# Nanobody replacements against a proteic killer suppression protein

The target is a proteic killer suppression protein from Sphingomonadaceae.

Target sequence: MDVGVSDKRIKLLLRTKPGDPVKGLQPEVGYSIRIRFGVLRAADSLKDVADAHPEYRVHRWQGSKVRWSIDVTGNTRLLFNYDLKAKEVTDMIYDDPH

Starting nanobody (VHH) binder, numbered sequentially along the chain: EVQLVESGGGLVQAGGSLRLSCAASGSTGISYGQRWYRQAPGKQRELVASITYTGRTKYVDSVKGRFTISRDNAENTLYLQMNSLKPEDTAVYYCWDFIGGVYPGEYWGQGTQVTVSS

Predicted complex (target, then binder):
């Protein structure tokens, strides 16, 4: 499905060669984001991702109708909007509350 | 480094068949999904068929019932069986794959030409 990214760090990550450093992201975090992005891109729906990857803990963000969360590391996540009809992800960001 | 190489294209008469292959070479991880795209002269690249990690397939309406996407996980090879070919199927066909492992990312093949003569 289409996945739109608004986070500059993720945009940089996606145009950077895997294995090369990305400003603002630790290597382990960068690797995890690449995999989650690709899984979303390859999937037909967010439900398919949730079913195939229970470890991602796909859930609505703070009761939102449109905002969703996928775990990256312990207390960090990807946040994005999901359109149930269009099967489309937009406004993806990496959220590290530290 | 992963490379995708398409093969099996060529010239075929309308009503004929071709089988396209896309082989992944190099150190590869798990494929999370694979696709065939095509691009006719002067047109935008369009999705033709897709197969998900779980084996679910999808097709553009113009090829349903004529084309079959499949893969051989042991050989890391993606296939497109194309039957009942029409002149409007003439295009460069590209494979696409999202592969994990050491170098996770989206990979494109260089394309293979399919030409269907009437």

All structures and binding outcomes here are predictions from modeling, not measurements.

## Gly101 to Tyr

The binder's Gly101, in CDR3, hydrogen-bonds through its backbone to target Tyr31. Replacing it with Tyr is predicted to diminish binding, so the starting design remains the parent sequence. The variant has no reliable modeled pose, but one possibility is that a ring disturbs the loop shape supporting that bond.

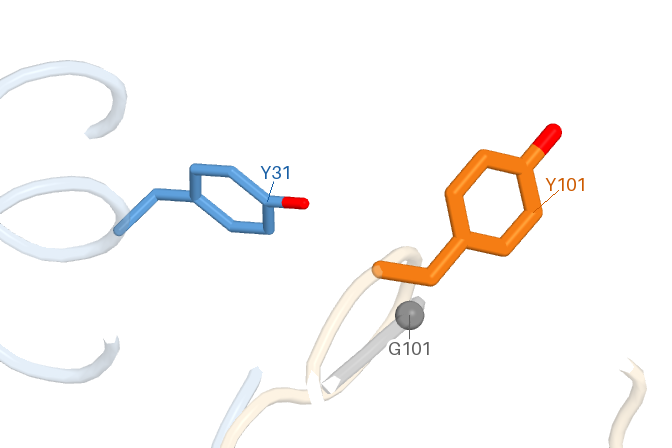
Gly101 to Tyr beside target Tyr31, with the old residue in gray, the new one in orange and the target in blue. These views use one predicted model apiece and draw its polar contacts as dashes; a bond that most other predictions lack is treated as absent in the text.

## Tyr103 to Leu and Glu106 to Gln

This variant makes two CDR3 replacements: Leu for Tyr103, which rests against target Pro18, and Gln for Glu106, which forms a salt bridge with target Arg41. It ranks far lower, and neither is kept. Its placement on the target is uncertain, and the cost could come from the missing ring, the missing charge or both.

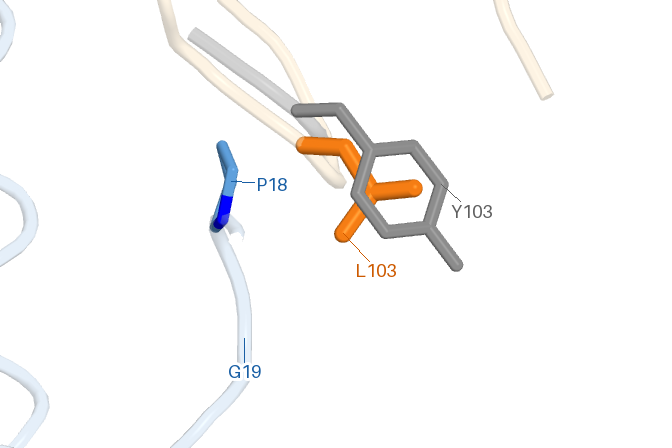
Tyr103 to Leu, with target Pro18 and Gly19.

## Gly101 to Phe

Phe takes the place of the binder's Gly101, whose backbone bonds to target Tyr31. The result is a large predicted loss, and Gly stays. No dependable pose emerges. Both aromatic replacements suggest that this spot tolerates bulk poorly, though the contacts do not explain why Phe fares worse than Tyr.

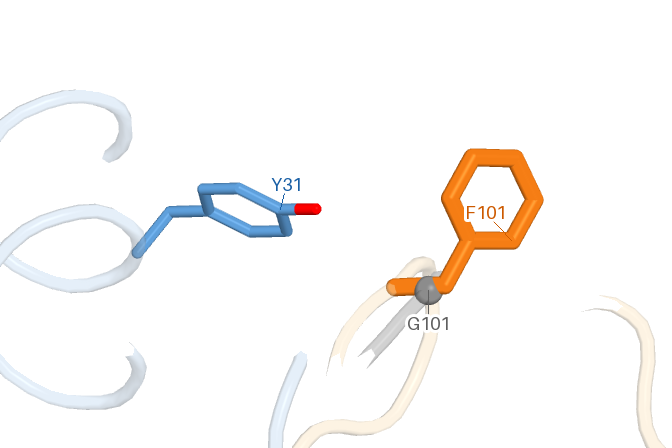
Gly101 to Phe, with target Tyr31.

## Thr52 to Leu and Val102 to Glu

In CDR2, Thr52, which grazes target Ala42 and Asp44, becomes Leu. In CDR3, Val102, in faint contact with target Tyr31, becomes Glu. The variant ranks higher and becomes the parent sequence.

Leu52 lightly brushes target Ala42, Ala43, Asp44 and Asp48, while Glu102 just reaches target Pro18. The longer Leu may fill space that Thr leaves open, but the replacements come together, so neither can be credited alone.

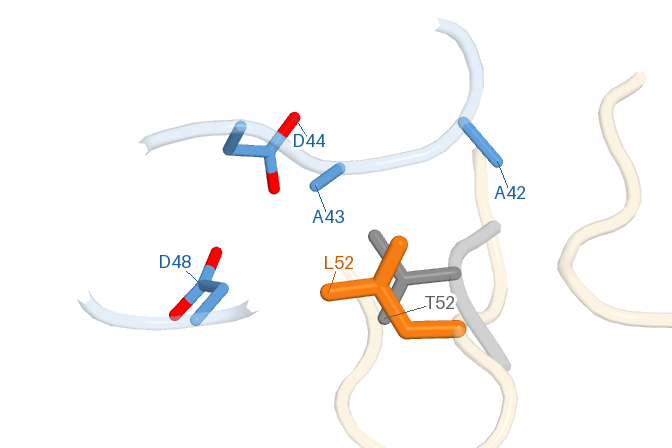
Thr52 to Leu, with target Ala42, Ala43, Asp44 and Asp48.

## Pro104 to Gly

Pro104 in CDR3 lies against target Pro18, Tyr31, Arg34 and Ile35. With Gly there, the binder is predicted to bind much worse, and the parent sequence is unchanged. The complex cannot be modeled with confidence. Gly probably leaves this largely nonpolar patch uncovered, and it may also loosen the loop.

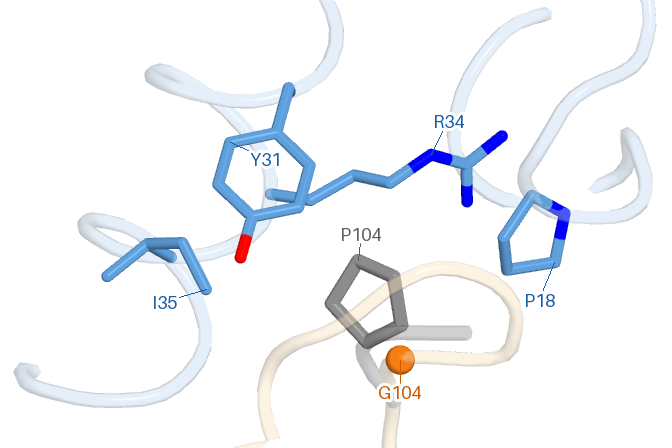
Pro104 to Gly laid onto the parent's pose, with target Pro18, Tyr31, Arg34 and Ile35.

## Lys58 to His

His replaces Lys58 in CDR2, which both touches target Asp44 and forms a salt bridge with it. Predicted binding is essentially unchanged, and the parent sequence retains Lys. His58 keeps the contact with Asp44 without the salt bridge, suggesting that this charge pair contributes little.

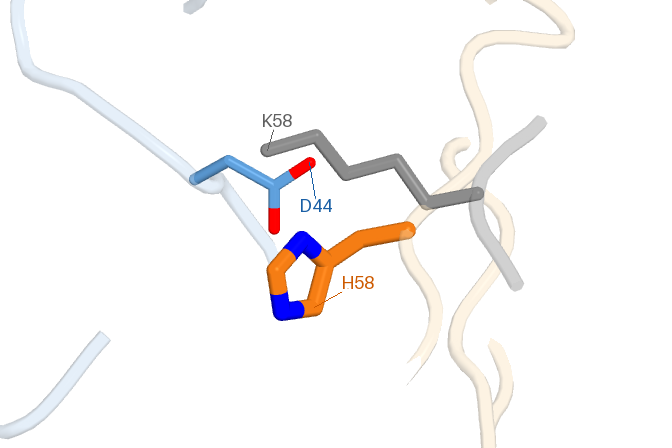
Lys58 to His, with target Asp44.

## Tyr32 to Met

The binder's Tyr32, in CDR1, sits against target Ile35, Val39 and His53. Its replacement with Met ranks far lower and is dropped. No trustworthy pose is available, but a flexible Met is plausibly a poor substitute for a broad, rigid ring spanning these residues.

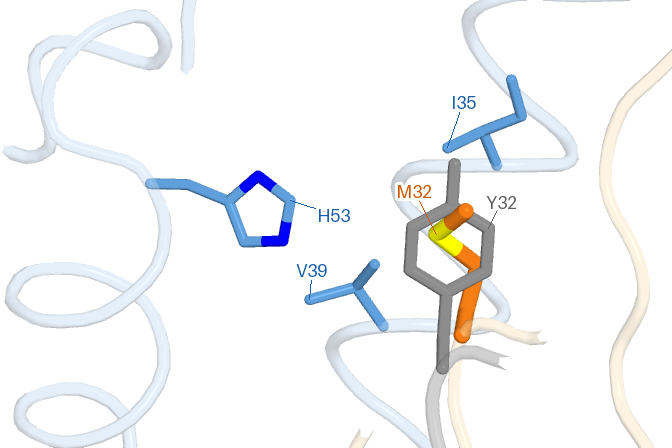
Tyr32 to Met, with target Ile35, Val39 and His53.

## Pro104 to Val

Here Val replaces the binder's Pro104, at its contact with target Pro18, Tyr31, Arg34 and Ile35. This is predicted to boost binding and is carried forward.

Val104 holds on to Pro18, Tyr31 and Arg34, though not Ile35. Elsewhere, binder Arg56 settles against target Asp48, and binder Lys58 loses its salt bridge with target Asp44. Taken with the Gly variant, this suggests that the position needs a compact nonpolar side chain, but not the proline ring itself.

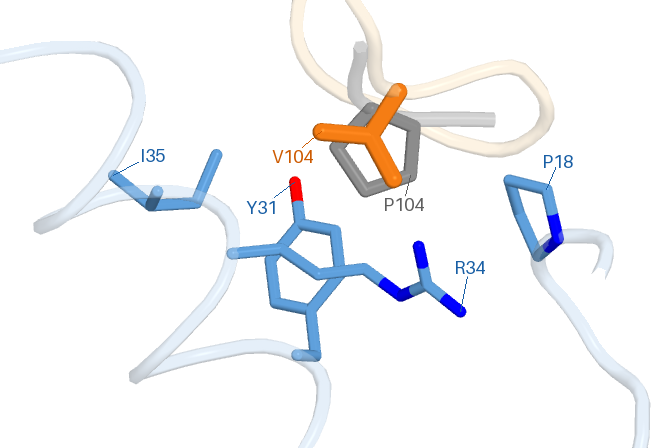
Pro104 to Val, with target Pro18, Tyr31, Arg34 and Ile35.

## Glu102 to Tyr

Glu102 in CDR3, which only skims target Pro18, is changed to Tyr. The variant ranks lower, so Glu remains. Tyr102 makes the same marginal contact despite its size, and the contacts offer no explanation for the drop.

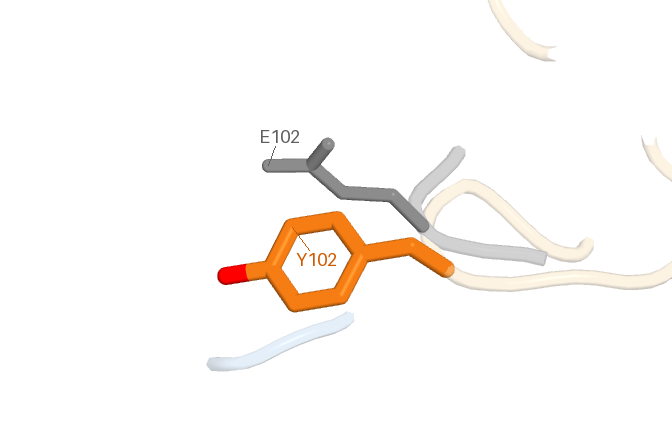
Glu102 to Tyr, with no target residue near enough to be drawn.

## Leu52 to Ser

In the current parent sequence, Leu52 of CDR2 leans on target Ala42 and Asp48. Replacing it with Ser brings a large predicted loss, and Leu is retained. The variant's pose is unresolved. Ser is smaller and more polar than either Thr or Leu, so nonpolar bulk probably matters here.

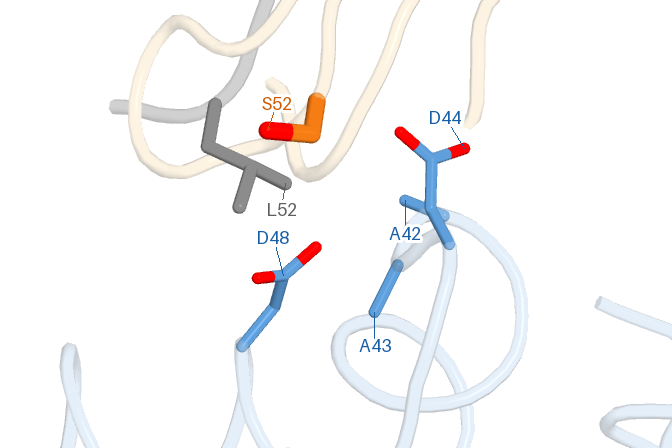
Leu52 to Ser, with target Ala42, Ala43, Asp44 and Asp48.

## Gly101 to Pro

This variant puts Pro in place of the binder's Gly101, the backbone partner of target Tyr31. It is predicted to bind far worse and is set aside, with no reliable pose to inspect. Pro restricts the backbone and has no amide hydrogen to donate. Alongside Tyr and Phe, it suggests that the loop relies on the small size or conformational freedom of Gly.

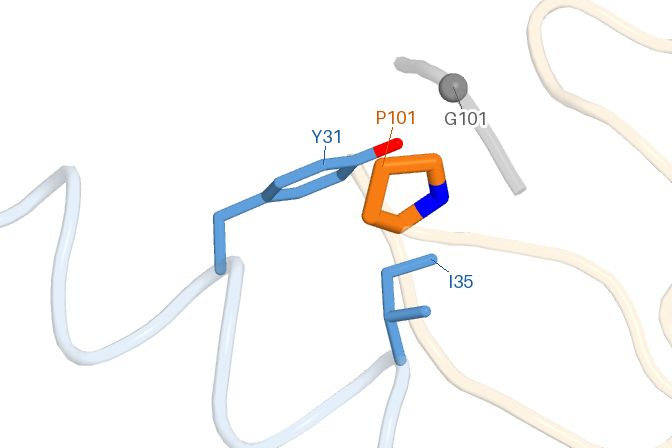
Gly101 to Pro laid onto the parent's pose, with target Tyr31 and Ile35.

## Lys58 to Asn

The binder's Lys58, which now touches target Asp44 without a salt bridge, becomes Asn. The outcome is a predicted gain, and Asn58 joins the parent sequence.

Asn58 still contacts Asp44. In addition, binder Arg35 gains a salt bridge with Asp44, and binder Trp96 comes against target Arg41. A short, neutral side chain may leave Asp44 freer to pair with Arg35. His brings no gain in an earlier parent sequence, so removing Lys may not be enough by itself.

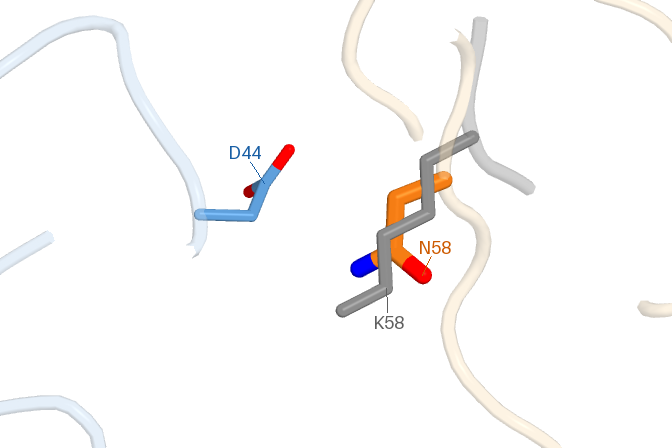
Lys58 to Asn, with target Asp44.

## Phe98 to Leu

Leu replaces Phe98 in CDR3, whose ring covers Ile35 and Gly38 on a target helix. The variant ranks much lower, and Phe stays. Its binding geometry is uncertain. Because target Gly38 has no side chain, it likely leaves a shallow hollow that a flat ring fills better than a branched Leu.

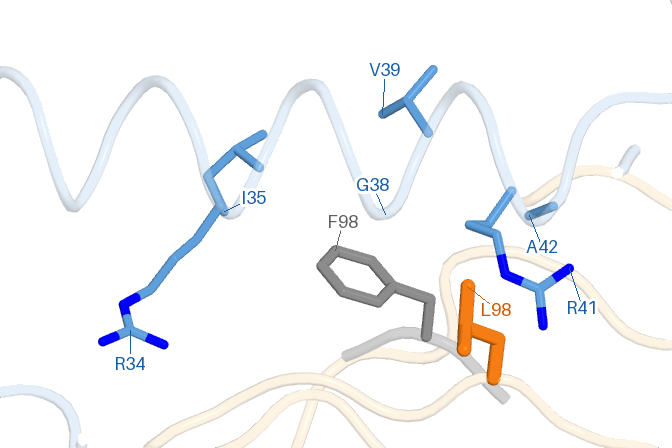
Phe98 to Leu, with target Arg34, Ile35, Gly38, Val39, Arg41 and Ala42.

## Arg35 to Leu

The binder's Arg35, in CDR1, hydrogen-bonds to the backbone of target Arg41, Ala42 and Ala43 and forms a salt bridge with target Asp44. Replacing it with Leu is predicted to diminish binding sharply, and the parent sequence stands. Modeling yields no convincing pose. Arg appears to cap the backbone carbonyls exposed where the target helix ends, and Leu can supply neither those hydrogen bonds nor the charge.

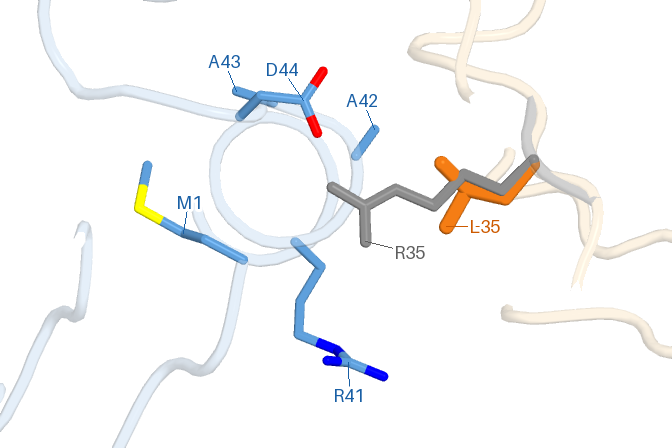
Arg35 to Leu laid onto the parent's pose, with target Met1, Arg41, Ala42, Ala43 and Asp44.

## Glu106 to Phe

Glu106 in CDR3, the salt-bridge partner of target Arg41, becomes Phe. This variant is predicted to bind better and is the new parent sequence.

Phe106 lies against target Phe37, Gly38 and Arg41. Binder Arg35 also gains close contact with target Ala42, while binder Trp96 loses its contact with Arg41. Covering the helix with a ring seems to be worth more than the salt bridge, perhaps because water competes for charged groups at a protein surface.

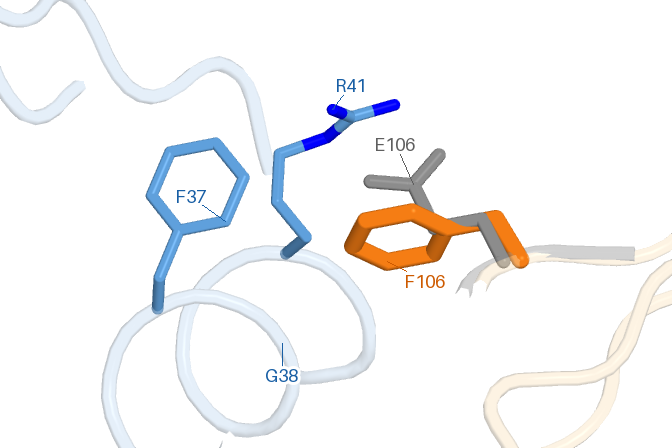
Glu106 to Phe, with target Phe37, Gly38 and Arg41.

## Tyr53 to Asn

Asn replaces the binder's Tyr53, a CDR2 residue that rests on target His53 and hydrogen-bonds to it. The variant ranks higher, and the replacement is kept. Asn53 has only glancing contact with target Ala52 and His53, and binder Leu52 loses a contact with target Ala43. These thinner contacts do not account for the predicted gain.

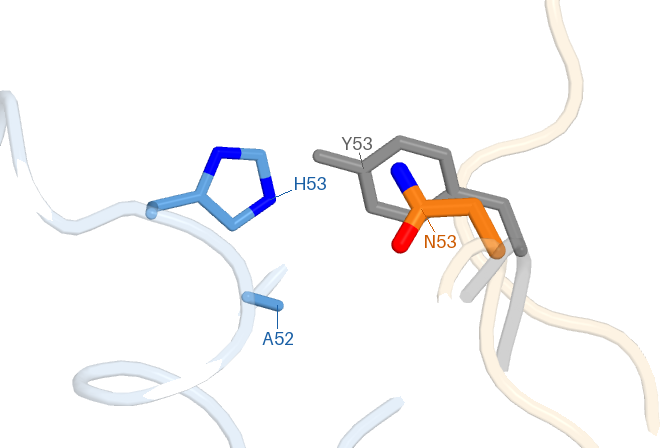
Tyr53 to Asn, with target Ala52 and His53.

## The resulting design

The best design overall carries Thr52 to Leu, Tyr53 to Asn, Lys58 to Asn, Val102 to Glu, Pro104 to Val and Glu106 to Phe. It ranks far higher than the starting design, and its interface is modeled with confidence.

Final sequence: EVQLVESGGGLVQAGGSLRLSCAASGSTGISYGQRWYRQAPGKQRELVASILNTGRTNYVDSVKGRFTISRDNAENTLYLQMNSLKPEDTAVYYCWDFIGGEYVGFYWGQGTQVTVSS

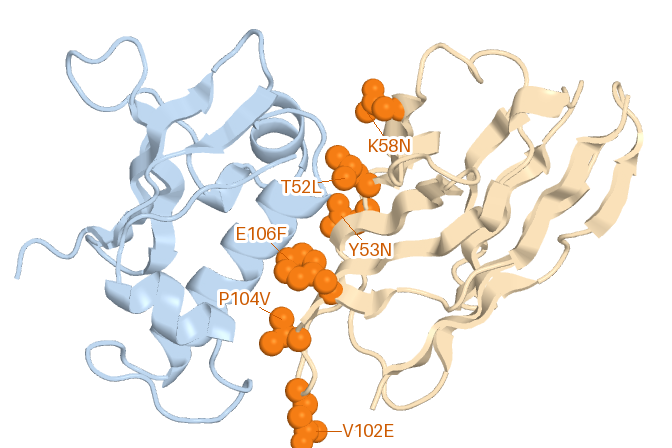
The whole final complex, with the target in pale blue, the binder in pale orange and the side chains that differ from the start as orange spheres.

## What the predictions favor against this target

The predictions favor nonpolar cover along the target's helical surface from Tyr31 to Ala42. On the binder, that means aromatic rings at Tyr32, Phe98 and Phe106 and a compact nonpolar side chain at Val104. Binder Trp96 adds contact with target Ala42, though no variant tests it.

Where the helix ends, the preference turns polar. Binder Arg35 bonds to the target backbone and pairs with target Asp44, which also meets the short, neutral Asn58. Nearby, binder Leu52 supplies bulk against target Asp48. The final model also links binder Ser50 to target Asp44, Thr54 to target Ala52 and Arg56 to target Asp48, all untested. At the margins, binder position 53 favors Asn over Tyr and position 102 favors Glu over Tyr, for reasons the contacts do not reveal.

In the binder, the predictions argue against aromatic residues or Pro in place of Gly101, aliphatic substitutes for Tyr32 or Phe98, Leu in place of Arg35, and shrinking position 52 to Ser or position 104 to Gly. Tyr103 to Leu with Glu106 to Gln is disfavored as a pair. A salt bridge alone is a weak reason to preserve a residue, since those from Lys58 and Glu106 are both absent from the highest-ranking design.